Designing a minibinder against a DUF2007 domain-containing protein

Target, from Pseudomonadota: MSLVELGRYDRNLANIIVGRLDSEGIDAIAFDGGASIADGSYLLIPVRVMVDDEDVDAAKAIVDAAQF

Starting binder, 81 residues: MSAAARARAEAKGKGMSVKEAIRRTGNFVTNAINTIINILKSGDMSDEFKRELIKIIIELIIEAIESLIEFIEEEEKERLQ

Structure prediction before any mutation:
């Protein structure tokens, strides 16, 4: 079992996407990526959403259906 | 068959019951609505960015409810075979 990155999203949206995937029975993990120290930095790293590689096609289909 | 229908079929193949699908969809919608409320209260985002985020979240809510309805309809169709 290997985790792969579905995408990178705003923190609010990443949490919503994880919940949306859970509603379809797909497990996902939101991962910060370690750049939360955006105090004096204008380069913020969005939240990574990770899924099992066997679920990535289904997860992609769900996210793409929402057209963002 | 839509992309959402394909994803739903895969989840069903993993053994998700109608009762569990309802519970998961309800939990998602509740959490999504709370997130929208928090975005609306935020002072850290421009109005344009708030609208963009809320629009996306609403679309995801609609898709989740539609997916649940189709899941229930497909389960009923299979029971009648």
């Amino acid at each position: 079992m290997s985790l792969v990155e579905l995408g990178r999203y705003d923190r609010n949206l990443a949490n919503i996407i994880v919940g949306r995937l859970d509603s379809e029975g797909i497990d996902a993990i939101a991962f910060d990526g370690g750049a939360s120290i955006a105090d004096g930095s204008y380069l913020l790293i969005p939240v990574r959403v990770m899924v099992d590689d066997e679920d990535v096609d289904a997860a992609k289909a769900i996210v793409d259906a929402a057209q963002f | 068959m839509s992309a959402a229908a394909r994803a739903r079929a895969e989840a069903k193949g993993k053994g998700m019951s109608v009762k569990e699908a309802i519970r998961r969809t309800g939990n998602f919608v509740t959490n999504a609505i709370n997130t929208i409320i928090n975005i609306l209260k935020s002072g850290d985002m421009s109005d344009e960015f708030k609208r963009e985020l809320i629009k996306i979240i609403i679309e995801l809510i609609i898709e989740a409810i539609e997916s649940l309805i189709e899941f229930i309809e497909e389960e009923e169709k299979e029971r009648l075979q």

The site centres on the target helix spanning N12 to E24, flanked by target D10 and the target's C-terminal stretch from D55 to F68. The binder meets it with three helices. Every structure and binding outcome here is computed rather than measured.

Each round changes the incumbent, the best design so far, and changes carry forward only where stated. Residues belong to the binder unless marked as the target's.

Round 1. Problem: F28, in helix 2, rests against target I16, G19 and R20. Does F28L help or hurt predicted binding? Solution: It hurts greatly, leaving no reliable placement for the binder. Glycine has no side chain, so target G19 probably offers a flat patch that a ring covers better than branched leucine.

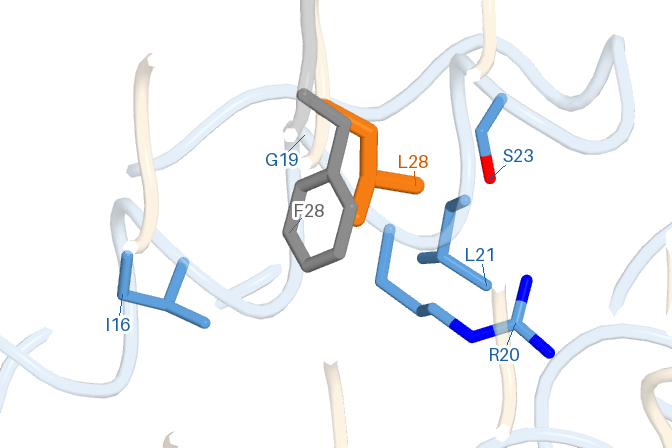
F28L, overlaid on the earlier pose near target I16, G19 and R20, with the old side chain gray, the new orange and target residues blue. In every panel, a dashed line is a polar contact in that particular model; the text counts only contacts that most of the models share.

Round 2. Problem: E10, in helix 1, lies near the similarly charged target D55, and F28 covers target I16, G19 and R20. For the E10L/F28Y variant, which way does predicted binding move? Solution: Sharply downward, with no dependable pose. Removing a repulsion should be favorable, which casts suspicion on tyrosine, though neither change is isolated.

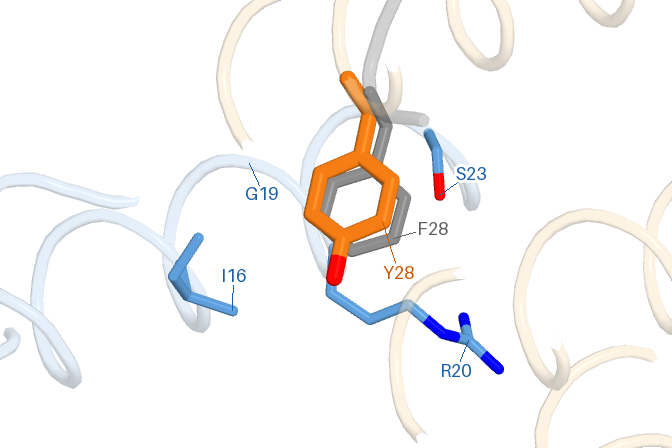
F28Y beside target I16, G19, R20 and S23.

Round 3. Problem: F49, in helix 3, touches target D10. Does F49Y improve predicted recognition of the target? Solution: Yes, greatly, and this variant becomes the incumbent. Y49 keeps the contact and adds a hydrogen bond to target D10. Pairing a hydroxyl donor with that carboxylate likely explains the gain.

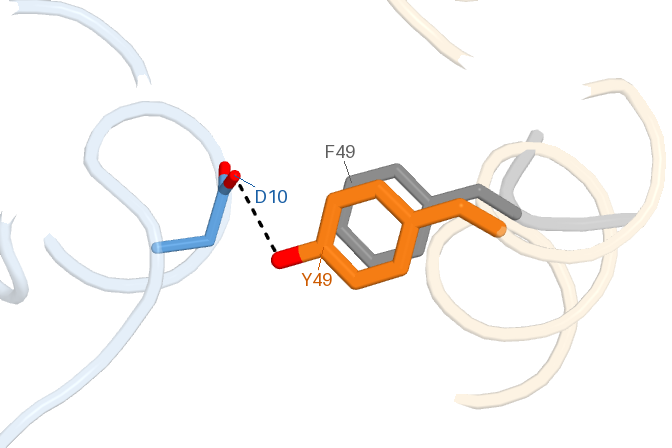
F49Y beside target D10.

Round 4. Problem: N31, in helix 2, grazes target I16. Does N31S help or hurt modelled binding? Solution: Neither. Serine grazes the same residue, and Y49 gains contact with target L43. Position 31 seems too peripheral for this polar swap to matter.

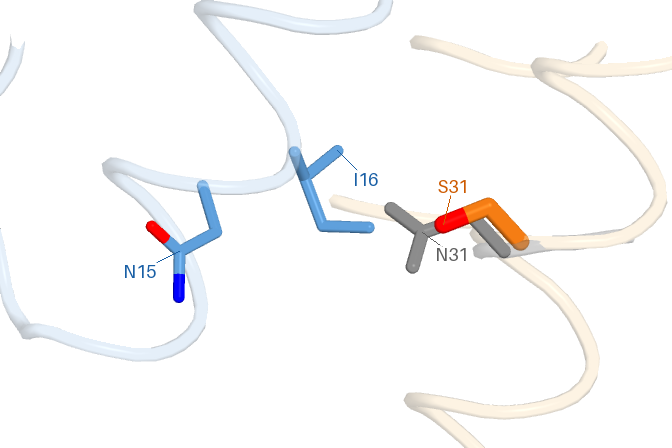
N31S beside target N15 and I16.

Round 5. Problem: Loop residue K12 forms a salt bridge with target D55, while L60, in helix 3, meets target R20, A66 and F68. Give the direction of any predicted binding shift for K12H/L60R. Solution: Steeply downward, and placement becomes uncertain. Arginine may be repelled by target R20, and mostly neutral histidine may forfeit the salt bridge.

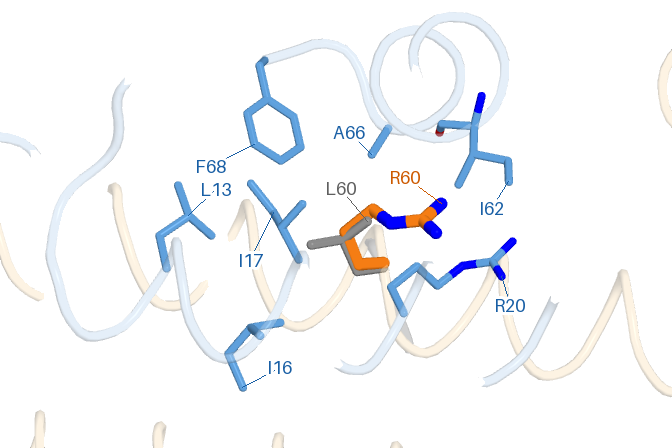
L60R, overlaid on the earlier pose near target R20, A66 and F68.

Round 6. Problem: In helix 3, E59 brushes target A66, and L60 meets target R20, A66 and F68. Does E59K/L60F improve predicted recognition? Solution: Yes, and both changes join the incumbent. K59 settles against target A66, while F60 reaches target L13, I16, I17, R20, V63 and A66. The ring plausibly fills the largely hydrophobic groove between the target helices better, although lysine may contribute.

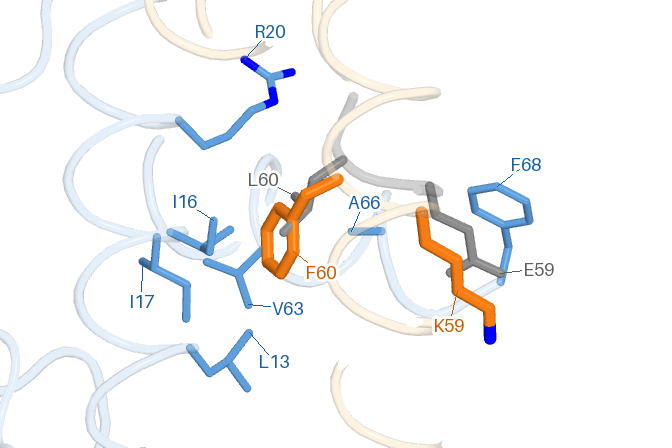
L60F and E59K near target L13, I16, I17, R20, V63 and A66.

Round 7. Problem: R6, in helix 1, has no lasting target contact, and F28 covers target I16, G19 and R20. Does R6H/F28Y help or hurt predicted binding? Solution: It hurts greatly. H6 stays unengaged, and Y28 adds target S23, but R24 loses its salt bridge to target D22. The hydroxyl may disturb a snug fit.

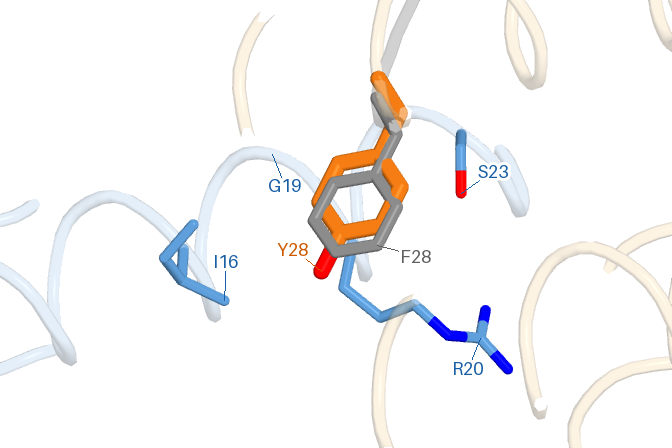
F28Y with target I16, G19, R20 and S23.

Round 8. Problem: T35, in helix 2, touches target N12 and I16, and F60 fills the groove around target I17 and V63. Which way does T35F/F60L move computed binding? Solution: Downward. F35 keeps threonine's partners, while L60 retains only target R20 and A66. Among other shifts, I39 leaves target N12 and K14 pairs with target D55. An emptier groove is the likely cost, but T35F could share the blame.

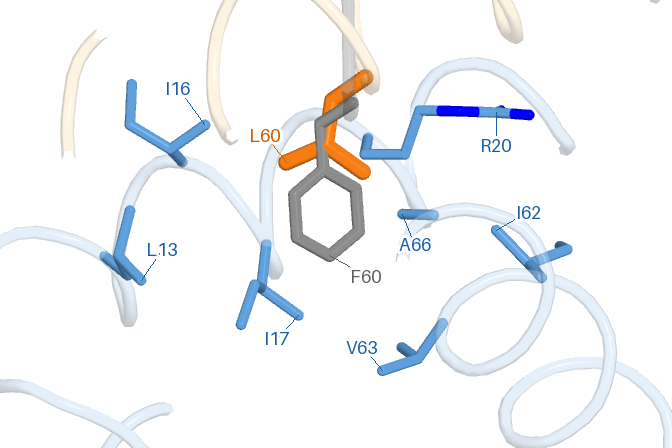
F60L near target L13, I16, I17, R20, V63 and A66.

Round 9. Problem: A32, in helix 2, skims target I16, and loop residue S46 has no regular partner. Does A32L/S46N improve predicted recognition? Solution: No, it worsens greatly. L32 presses on target I16, which F28 and T35 both lose, while I39 leaves target N12 and helix 1 gains contacts. The extra bulk probably wedges helix 2 out of position.

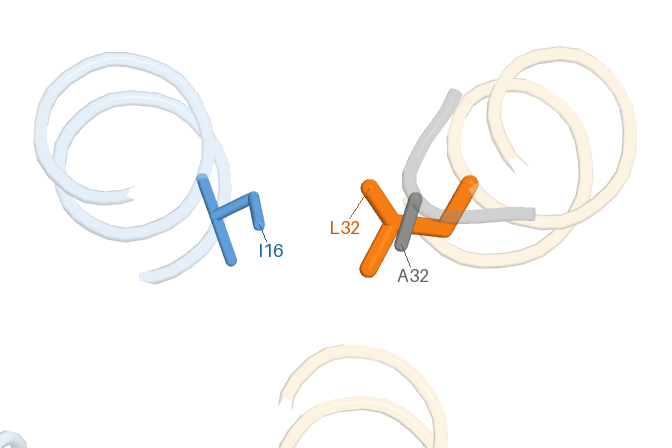
A32L beside target I16.

Round 10. Problem: Loop residue M16 grazes target E24 and G25, and F28 covers target I16, G19 and R20. Does M16Q/F28Y help or hurt modelled binding? Solution: It hurts greatly. Q16 disengages, while Y28 adds target S23 and a hydrogen bond to the backbone of target I16. Tyrosine has now fared badly alongside three different changes, suggesting that its hydroxyl is unwelcome even when it finds a partner.

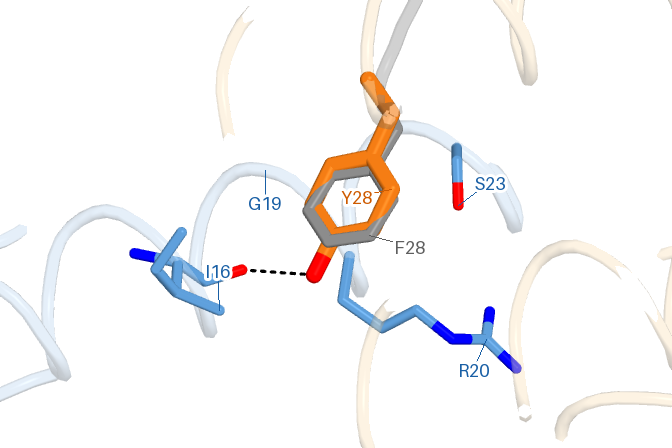
F28Y against target I16, G19, R20 and S23.

Round 11. Problem: R8, in helix 1, makes no consistent contact, and F28 lies on target I16, G19 and R20. For R8T/F28P, which way does predicted binding go? Solution: Far downward, with no trustworthy pose. Proline removes the aromatic ring and a backbone hydrogen-bond donor, probably distorting helix 2.

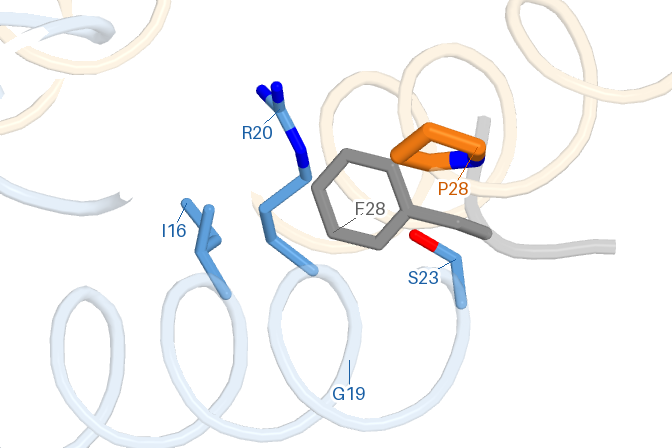
F28P near target I16, G19, R20 and S23.

Round 12. Problem: R8 lacks a stable partner, and L53, in helix 3, touches target D10. Does R8A/L53A improve predicted recognition? Solution: No, it is essentially unaffected. A53 loses contact, A8 meets target E24 and I62, and Y49 hydrogen-bonds to target N12. Either L53 contributes little or the gains offset its loss.

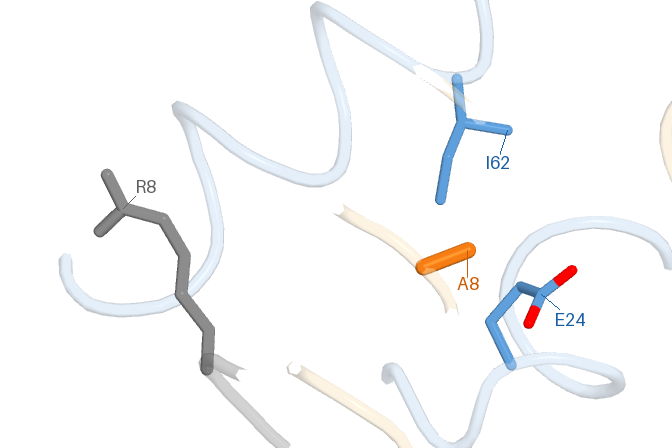
R8A near target E24 and I62, with the old binder overlaid on the new pose.

Round 13. Problem: A9, in helix 1, is unengaged, and loop residue M45 brushes target N12. Does A9I/M45R help or hurt computed binding? Solution: Neither. I9 stays unengaged and R45 only grazes target L44, so both positions appear marginal. L53 shifts from target D10 to target L13, which I56 releases.

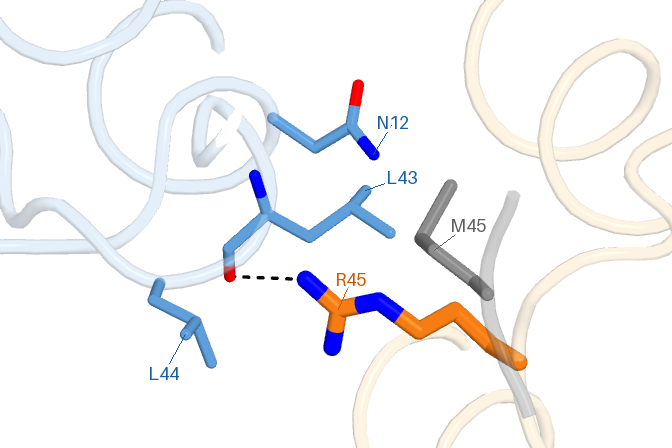
M45R near target N12, L43 and L44.

Round 14. Problem: L53 rests against target D10. Indicate the direction of any predicted binding shift for L53R. Solution: There is no clear shift. R53 forms a salt bridge with target D10 and touches target L13, which F60 loses, while Y49 hydrogen-bonds to target N12. The charge pair may only repay the cost of shedding water and rearranging its neighbours.

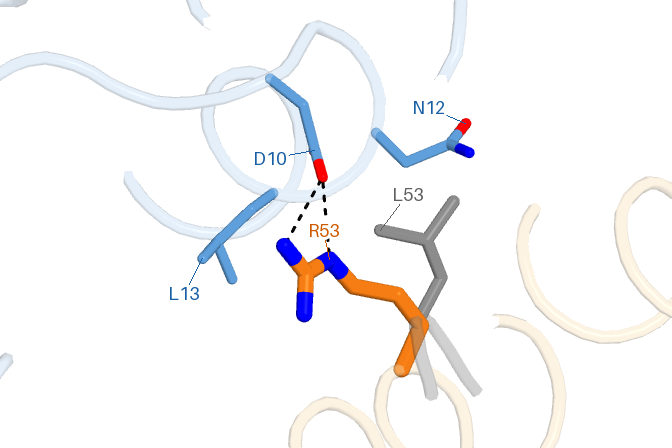
L53R beside target D10, N12 and L13.

Round 15. Problem: F28 covers target I16, G19 and R20, and A64, in helix 3, also touches target R20. Does F28I/A64K improve modelled recognition? Solution: No, it worsens severely, and no convincing pose emerges. Isoleucine lacks the flat ring, and lysine brings bulk and positive charge beside target R20. Either could be responsible.

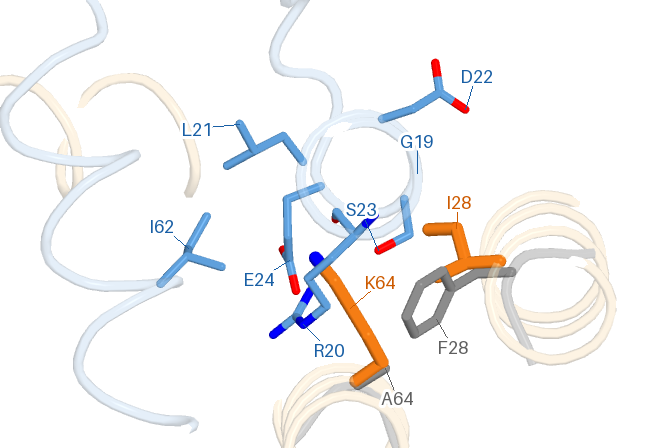
F28I and A64K, overlaid on the earlier pose near target G19, R20, S23 and E24.

Round 16. Problem: In helix 2, T25 skims target S23, and T35 touches target N12 and I16. Does T25N/T35M help or hurt predicted binding? Solution: Neither. N25 still skims target S23, and M35 keeps only target I16. New contacts from the binder's N-terminal end to target E24 and A58 may balance losses at I39, L53 and I56.

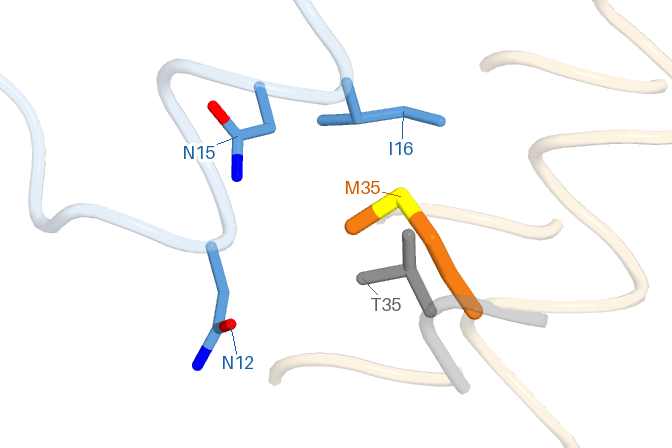
T35M beside target N12, N15 and I16.

Round 17. Problem: In helix 3, L53 meets target D10 and I57 meets target I16. Which way does L53Q/I57M move expected binding? Solution: Downward. Q53 only brushes target D10 and L13, while M57 touches target N12 and I16. I39 loses target N12, and I56 and F60 lose target L13. Since position 53 tolerates alanine and arginine, methionine seems the likelier disturbance.

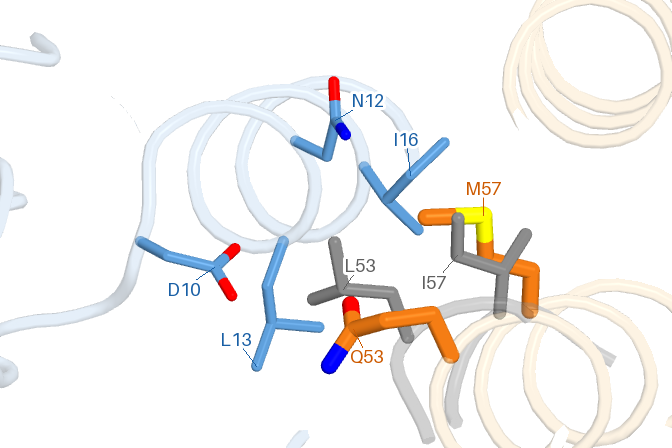
I57M and L53Q near target D10, N12, L13 and I16.

Round 18. Problem: Terminal M1 has no lasting contact. R24, in helix 2, touches target S23 and holds target D22 through a salt bridge and a hydrogen bond to its backbone. Does M1L/R24E improve predicted recognition? Solution: No, it worsens greatly, leaving the pose unresolved. Reversing the charge probably turns attraction to target D22 into repulsion.

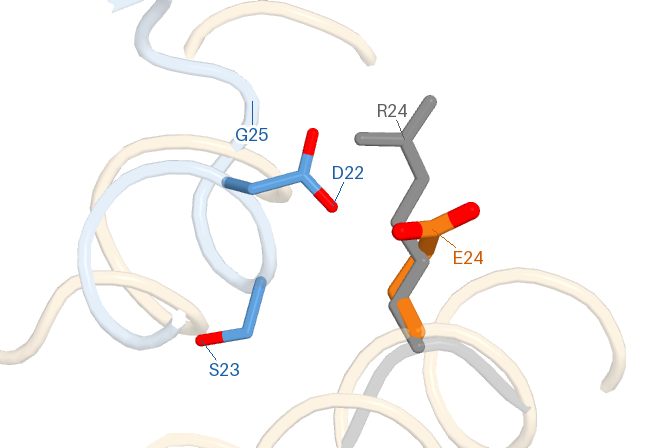
R24E, overlaid on the earlier pose near target D22, S23 and G25.

Round 19. Problem: In the incumbent, neither loop residue K12 nor A21, in helix 2, contacts the target consistently. Does K12P/A21M help or hurt predicted binding? Solution: It helps, and both changes are kept. P12 stays unengaged and M21 grazes target S23 and E24, while A7 gains target A58 and D44 gains target Y42. These contacts do not clearly explain the improvement, though proline may stiffen the loop.

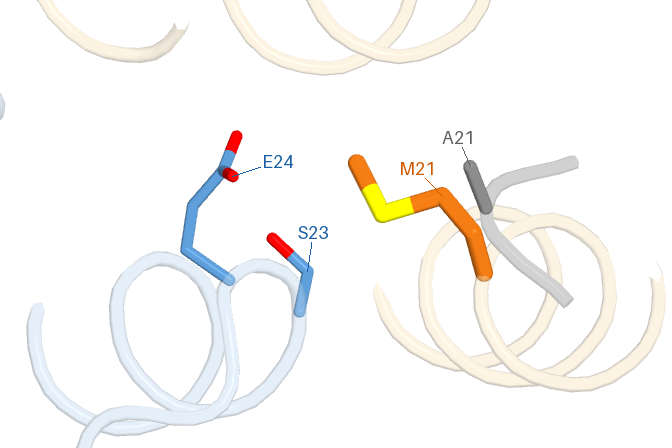
A21M beside target S23 and E24.

The best design overall carries K12P, A21M, F49Y, E59K and L60F. Its interface is modelled with confidence, and its predicted binding is far better than the starting binder's.

Final sequence: MSAAARARAEAPGKGMSVKEMIRRTGNFVTNAINTIINILKSGDMSDEYKRELIKIIIKFIIEAIESLIEFIEEEEKERLQ

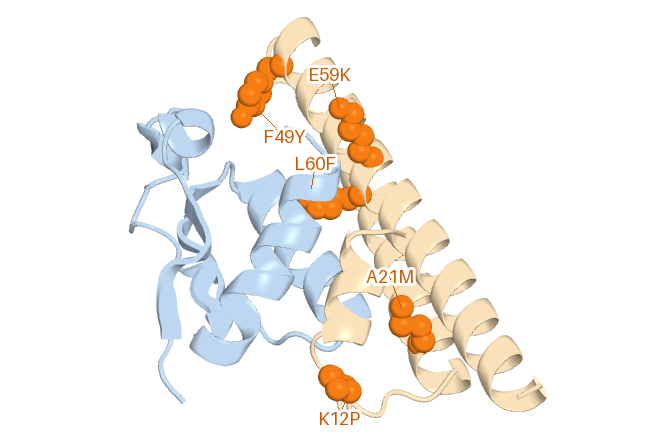
The final complex, with the target pale blue, the binder pale orange and side chains that differ from the start as orange spheres.

The predictions favor a hydrophobic centre with well-matched polar groups at its edges. At the centre, they prefer phenylalanine at position 28, over target I16, G19 and R20, and phenylalanine at 60, in the groove between the target helices, accompanied by K59. At the edges, they favor tyrosine at 49, donating a hydrogen bond to target D10, and positively charged arginine at 24, facing target D22. P12 and A21M's methionine are favored as a pair, while positions 31 and 53 tolerate the single changes tried.

They argue against replacing F28, even with tyrosine. On the less certain evidence of paired changes, they also discourage negative charge at 24, bulk at 32, methionine at 57, a return to leucine at 60, and positive charge at 60 or 64 beside target R20.